# Editing a minibinder against Paenibacillus thioredoxin 1

Target, thioredoxin 1 from Paenibacillus: MRTEVPRKHVPHITDREFDELTFGSEEPVLVFFGSRRCKICRELFPVAEAVAHDFRGRLQVYGVNADRYRHLFNRLRLKGIPHMVLFLGGEVKVRIGGYHPRQALADKLEEWVPAEQPGNGQQPRQ

Starting binder: HPKPLSDEEKEDLERLLEEAGLPDYAKALIRFWFLMEFNPDEFDEDAYREIKRLAGEKAAEAYREIWEYLRSR

Here is the predicted structure of the unmutated complex.
């Protein structure tokens, strides 16, 4: 048994919080859209939590019940679940549909999410 | 009726998952079902069977025990 396993997890959020935590965030945000009956979603969710742990301090990760909050799903023009949406600077940057293994998802996110110390020795604005 | 967990219920869920001594994958699966929806009136036998298939009997029993705890609140 791993006693040192981090307790980092993906909190689920409601439509009341959504805009503040995504469009209103200055930090990168990844949102997982899924549903209880979705087999692929339950296989992807542990991957999303592993990625949340890997990107701790660089990325906030939230889950949304796409069936309960269908208006959010439709507002973002998503097709099918699972879907993940990356927000940078309060804007939708990437939509990632379907299942991705941990490394593939991490690689895709690394293309967009700034390093914890962005611009190591060449900070863009100091 | 199915509902999202309250903040208190979310805190209880995390504590109970930690106490169950499960690997991260199993905890994520259990967390998935509770955080998507919680129905205090009806135990989800399909979720139980899937958790057992994917993560073993210990994880499935933890799912049942957490459901029993949360519904009693």
């Amino acid at each position: 048994m791993r006693t040192e396993v981090p307790r980092k997890h993906v909190p689920h959020i409601t439509d009341r919080e959504f805009d503040e935590l995504t469009f209103g965030s200055e930090e990168p945000v990844l949102v997982f859209f899924g549903s209880r009956r979705c087999k692929i979603c339950r296989e992807l969710f542990p991957v999303a939590e592993a990625v949340a742990h890997d990107f701790r301090g660089r990325l906030q990760v939230y889950g949304v019940n796409a069936d309960r909050y269908r208006h959010l799903f439709n507002r973002l023009r998503l097709k099918g679940i699972p879907h993940m949406v990356l927000f940078l600077g309060g804007e939708v940057k990437v939509r990632i549909g379907g299942y991705h293994p941990r490394q593939a998802l991490a690689d895709k996110l690394e293309e967009w999410v700034p390093a914890e110390q962005p611009g190591n020795g060449q900070q863009p604005r100091q | 009726h199915p509902k999202p967990l309250s903040d208190e219920e979310k805190e209880d869920l995390e504590r109970l998952l930690e106490e169950a001594g499960l690997p991260d994958y199993a905890k994520a699966l259990i967390r998935f079902w509770f955080l998507m929806e919680f129905n205090p009136d009806e135990f989800d036998e399909d979720a139980y069977r899937e958790i057992k298939r994917l993560a073993g009997e210990k994880a499935a029993e933890a799912y049942r025990e957490i459901w029993e705890y949360l519904r009693s609140r």

The structures and binding effects described here were computed rather than measured, and may be mistaken.

## Helix 2 and its neighbours

The first variant made A28K/F32Y in helix 2 of the starting design, the initial reference. A28 had rested on target P46, and binder F32 sat among target F32, R36, C41, R42 and F45. Predicted affinity fell sharply, and no reliable binding pose emerged. Lysine may have been too long for the space beside P46, though the two effects could not be separated.

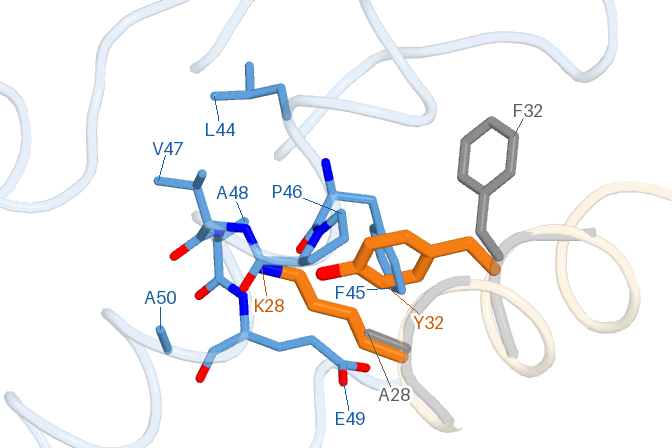
A28K/F32Y overlaid on the reference pose near target F45, P46 and E49, with old side chains gray, new ones orange and target residues blue. Here and below, any dashes link polar atoms that lie close in one sampled model; the discussion ignores those that don't recur across predictions.

E14A/M36T changed a helix 1 glutamate touching target H9 and a loop methionine lying across target H12, F32, G34, S35, R36 and N65. Predicted binding was much weaker, with no dependable placement of the binder. A short, branched threonine probably could not cover the same surface as methionine.

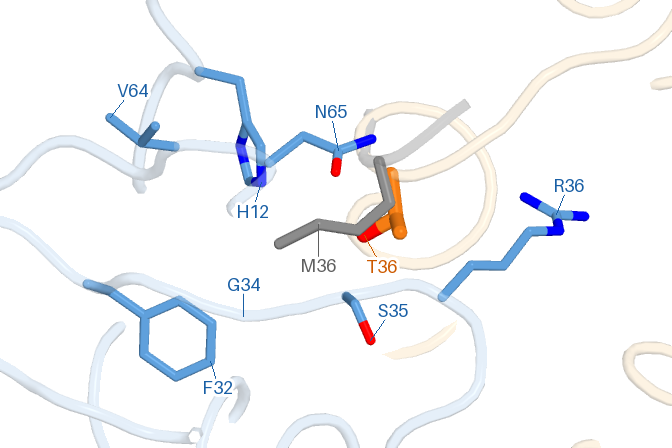
M36T overlaid on the reference pose among target H12, G34, S35, R36 and N65.

In Y25W/Y63E, the first tyrosine had leaned on target P46, while the second, in helix 4, hydrogen-bonded to target R36. The pair was expected to reduce affinity greatly. The pose became uncertain, so crowding by tryptophan and loss of the hydrogen bond were only possible explanations.

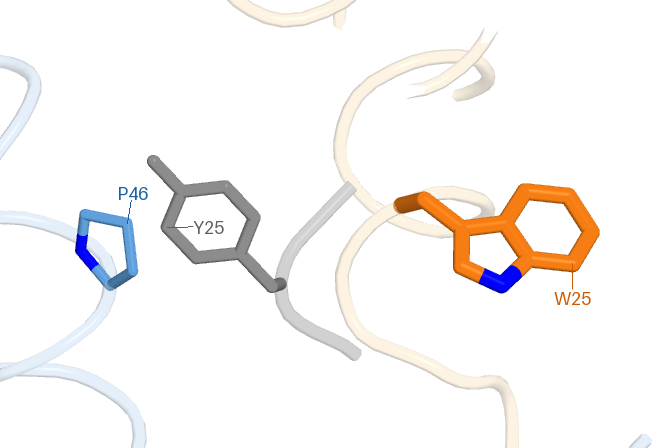
Y25W overlaid on the reference pose beside target P46.

F32D/L35H replaced the binder's central phenylalanine and a helix 2 leucine that lay against target H12. Predicted affinity decreased steeply, and the model settled on no clear complex. Burying aspartate beside target C41 and F45 would probably have cost the charge its water with little in return.

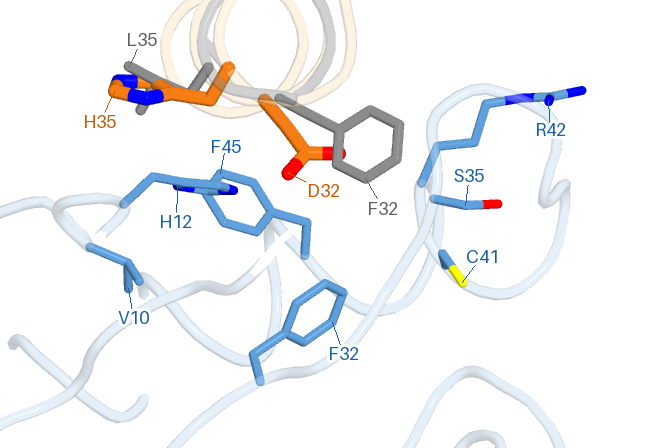
F32D/L35H overlaid on the reference pose near target H12, C41, R42 and F45.

K10Y/A28S altered a helix 1 lysine bonded to the backbone of target H12 and the alanine on target P46. Predicted affinity rose, and this variant became the reference. S28 kept the P46 contact and added a hydrogen bond to target E49, whereas Y10 only grazed target H9. Binder L29 and L54 also settled against target R42. Serine plausibly supplied a polar partner without much bulk, although neither edit was tested alone.

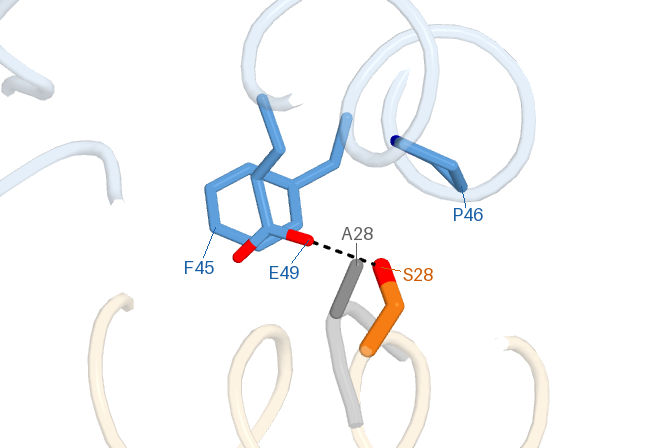
A28S beside target F45, P46 and E49.

## The loops and the patch around target R36 and R42

M36G/F38W edited the loop after helix 2. M36 had covered target F32 and G34 through R36, while F38 had no lasting target contact. The variant was predicted to weaken binding severely and gave no trustworthy pose. Glycine removed the side chain and may have loosened the loop, though the added tryptophan could also have interfered.

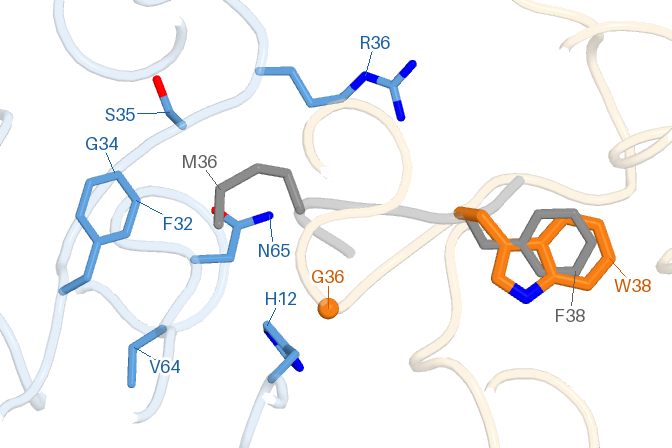
M36G/F38W overlaid on the reference pose near target G34, S35, R36 and N65.

P2Y/E14T replaced an N-terminal proline that brushed target R68 and the glutamate now hydrogen-bonded to target H9. Predicted affinity was essentially unchanged, and the reference stayed. Y2 made a backbone hydrogen bond to R68 while T14 let go of H9, so the effects may have cancelled or both been small.

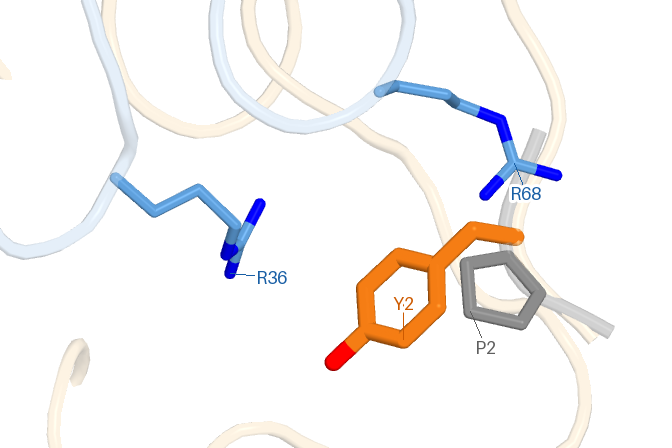
P2Y near target R36 and R68.

Next came F32M/L54I. Binder F32 had nestled against target R36, C41, R42 and F45, and L54, in helix 3, against R42. Predicted binding was weaker. M32 no longer reached R36, I54 hardly met R42, and binder W33 and E37 lost their backbone hydrogen bonds to R36. A rigid ring may have braced this region better than a flexible chain.

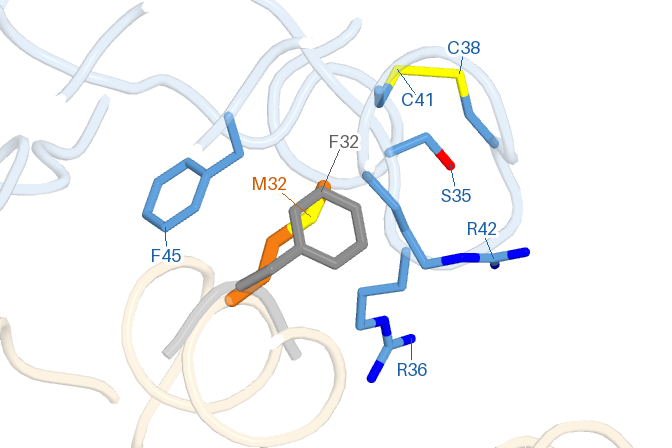
F32M among target R36, C41, R42 and F45.

Y10K/F32L restored lysine where tyrosine had skimmed target H9, and put leucine in place of the ring beside target C41 and F45. Predicted affinity fell a long way, leaving no well-defined pose. Since the starting design had accommodated K10, the missing ring was a likely contributor.

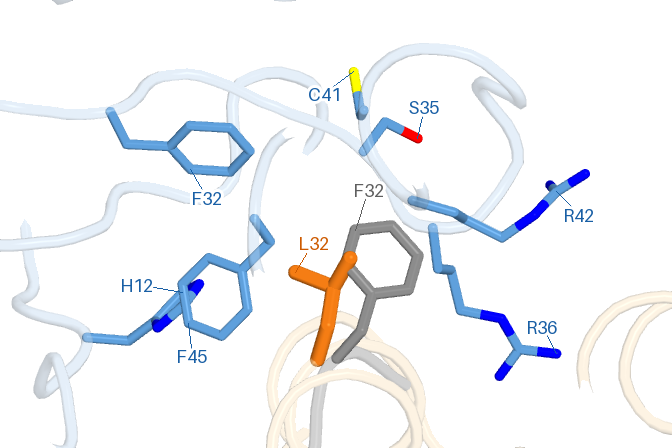
F32L near target H12, R36, C41, R42 and F45.

L35S/E37W exchanged the leucine on target H12 and a loop glutamate that lay against target R36 and made a backbone hydrogen bond to it. These edits were expected to reduce affinity. The binder shifted, with S35 meeting target F45 and W37 lying on target R36 and R68, while S28 lost target P46 and E49. The new contacts apparently did not repay the displacement of helix 2.

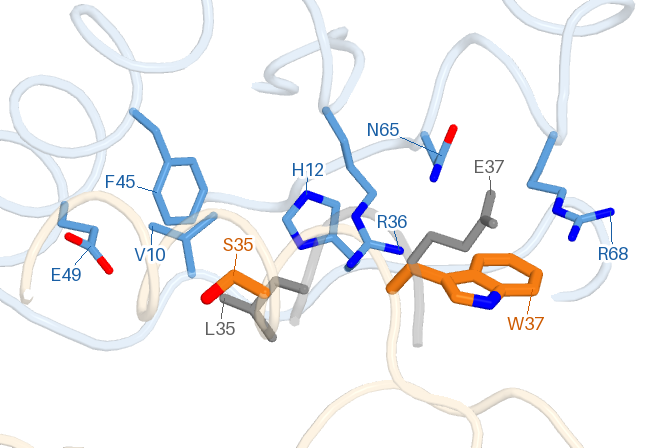
L35S/E37W with target H12, R36, F45 and R68.

L29K/E37D put a charge where a helix 2 leucine had touched target R42, and shortened the glutamate beside target R36. Predicted affinity decreased. Yet K29 bonded to the R42 backbone and paired with target E43, and D37 gained a hydrogen bond to target N65 and a salt bridge to target R68. Binder L54 came off R42, so lost nonpolar contact may have outweighed these polar gains.

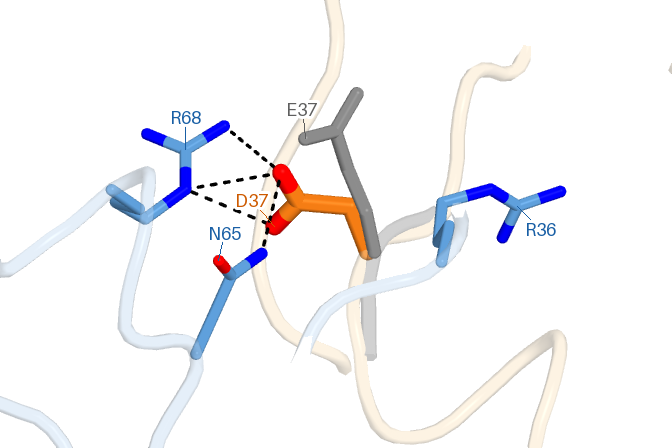
E37D beside target R36, N65 and R68.

W33R/A47Q changed a helix 2 tryptophan lying against target R36 and R42, plus a helix 3 alanine just within reach of R36. Predicted binding was far weaker, and the binder could not be placed reliably. Setting an arginine beside the target's arginines probably replaced favorable aromatic packing with repulsion.

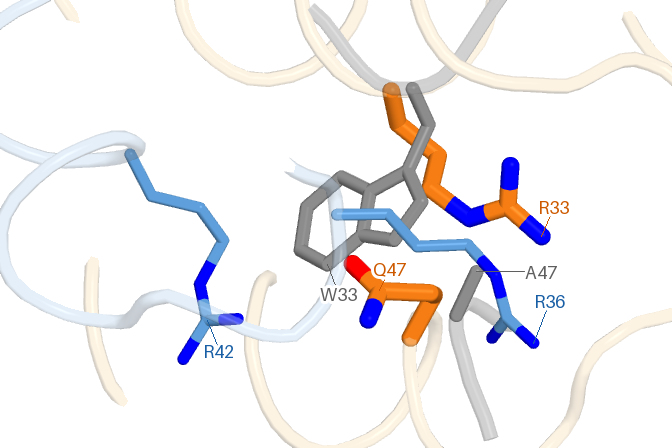
W33R/A47Q near target R36 and R42.

F32L/R53K revisited leucine at the central ring, this time also editing a helix 3 arginine that sat close to the like-charged target R42. The combination was predicted to weaken binding. L32 touched target R42 and F45 but missed R36 and C41, and K53 made no persistent contact. As with methionine, the site seemed to be incompletely filled.

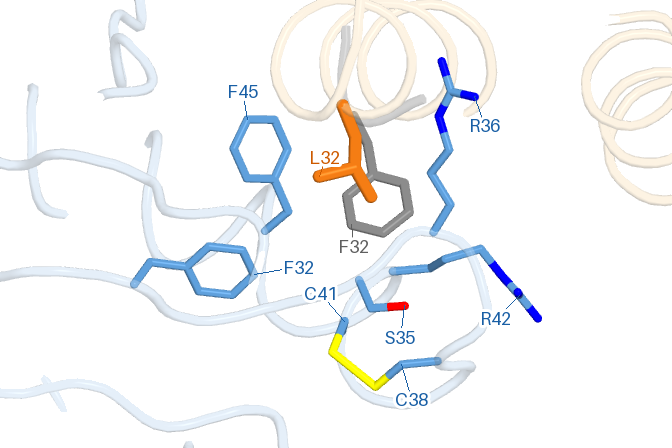
F32L among target S35, R36, C41, R42 and F45.

Y10I/M36R replaced the tyrosine at the edge of target H9 and the methionine spanning target F32 and G34 through R36. Predicted affinity fell heavily, with no convincing pose. Arginine had the length but brought a positive charge near R36. Together with the threonine and glycine variants, this suggested a need for a long, uncharged side chain, though each carried a second edit.

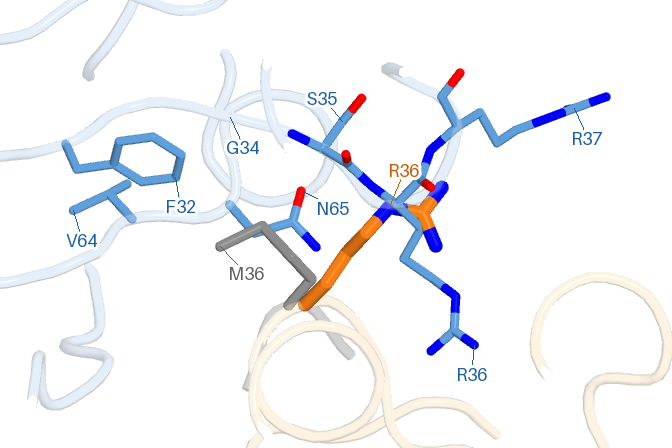
M36R overlaid on the reference pose near target G34, S35, R36 and N65.

## The end of helix 2 and the flanking charges

F32Y/L35Y placed tyrosines at the phenylalanine beside target C41 and F45 and at the leucine on target H12. Predicted binding was stronger, and both edits joined K10Y/A28S in the reference. Y32 kept its ring against target C41, R42 and F45 and hydrogen-bonded to the backbone of target S35. Y35 spread over target V10, P11, H12 and F45. Either the added bond or the broader coverage could have helped. In hindsight, A28K looked the likelier problem in the first variant.

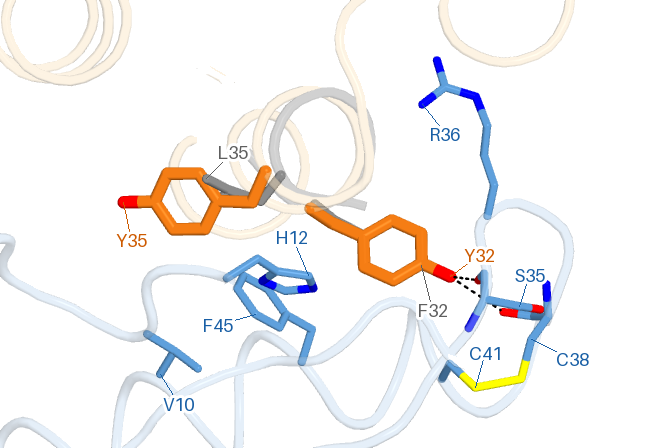
F32Y/L35Y with target V10, H12, S35, C41 and F45.

W33F/L54K shrank the ring lying on target R36 and R42 and replaced a leucine by now only lightly touching R42. Predicted affinity decreased. F33 retained the tryptophan's contacts and K54 formed a salt bridge with target E43, but binder Y25 left target P46. The smaller ring may have offered the arginines less surface, although the contacts gave no clear answer.

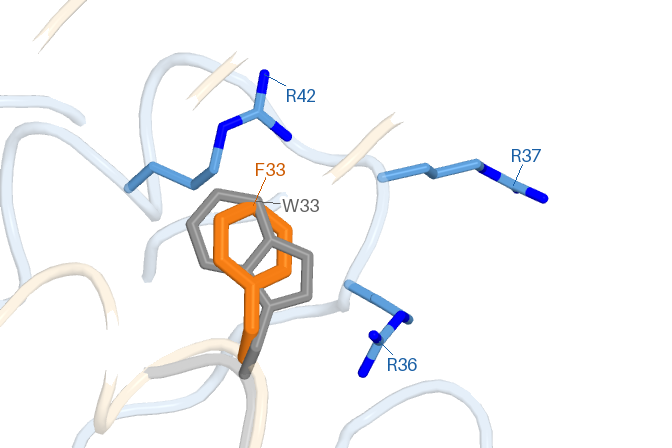
W33F beside target R36, R37 and R42.

In P4S/E37D, the N-terminal loop proline had made glancing contact with target T14 and Y69, while E37 held target R36 and now paired with target R68. The variant was expected to reduce affinity substantially. D37 kept the backbone bond and salt bridge, and S4 brushed R68. Binder L5 and Y10 lost hydrogen bonds to target R7 and K8, and Y35 slipped off target P11. Removing proline may have made the binder's N-terminus too mobile.

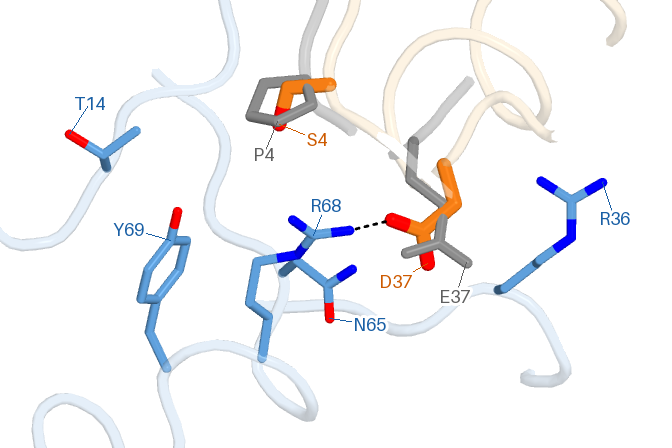
P4S/E37D near target T14, R36, N65, R68 and Y69.

E37D/L54K combined edits at the glutamate contacting target R36 and R68 and the leucine on the fringe of target R42. Predicted affinity increased, making this the reference. D37 kept the R36 backbone bond and R68 salt bridge and added a hydrogen bond to target N65, while K54 scarcely reached target E43. The shorter acid may have fitted the loop more closely. However, both edits had appeared in variants with weaker predicted binding, so their partners or background evidently mattered. The L5 and Y10 bonds disappeared here too, so their loss alone could not explain the previous result.

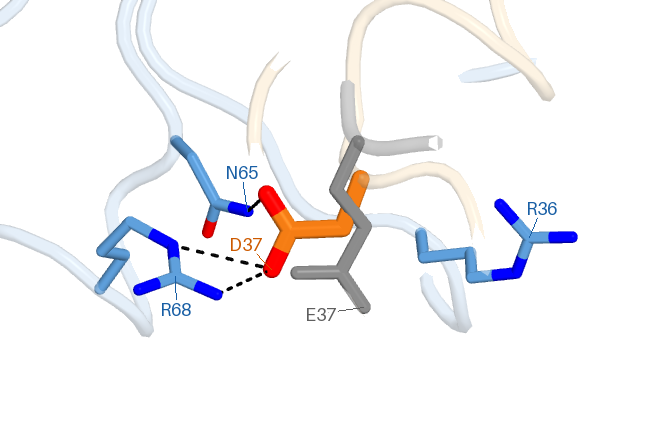
E37D with target R36, N65 and R68.

## What this target wants from a binder

The best design carried K10Y/A28S/F32Y/L35Y/E37D/L54K. Its predicted binding was far stronger than that of the start, and its interface was modelled with confidence.

Final binder: HPKPLSDEEYEDLERLLEEAGLPDYAKSLIRYWFYMDFNPDEFDEDAYREIKRKAGEKAAEAYREIWEYLRSR

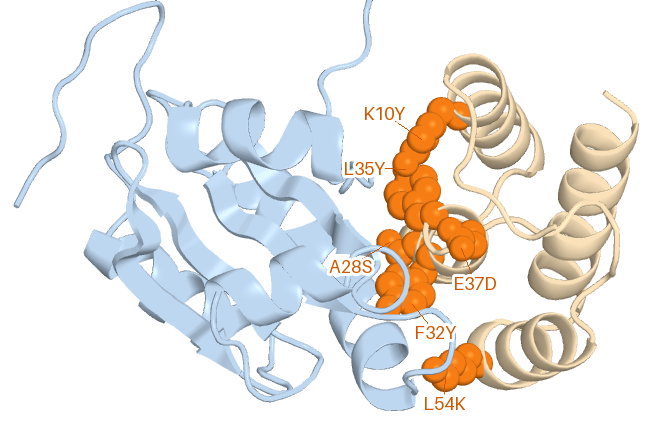
The whole final complex, with the target pale blue, the binder pale orange and side chains that differ from the start as orange spheres.

The predictions favored an interface carried by helix 2 and the following loop. Its core was aromatic: tyrosine at binder position 32 against target C41, R42 and F45 and bonded to the S35 backbone, tryptophan at 33 against target R36 and R42, and tyrosine at 35 over target H12 and F45. Methionine at 36 supplied a long, uncharged side chain along target G34 through R36.

Around that core, they favored short polar residues, with serine at binder position 28 for target E49 and aspartate at 37 for target N65 and R68. Binder D44 and E50, never edited, paired with target R36 and R42. The contributions of binder Y10 and K54 remained unclear.

Because every edit came paired, the cautions were tentative. The predictions argued against a nonaromatic residue at binder position 32, positive charge at 28, 29, 33 or 36, smaller side chains at 33 or 36, and removing the proline at 4. Extra salt bridges did not reliably raise predicted affinity when packing was lost alongside them.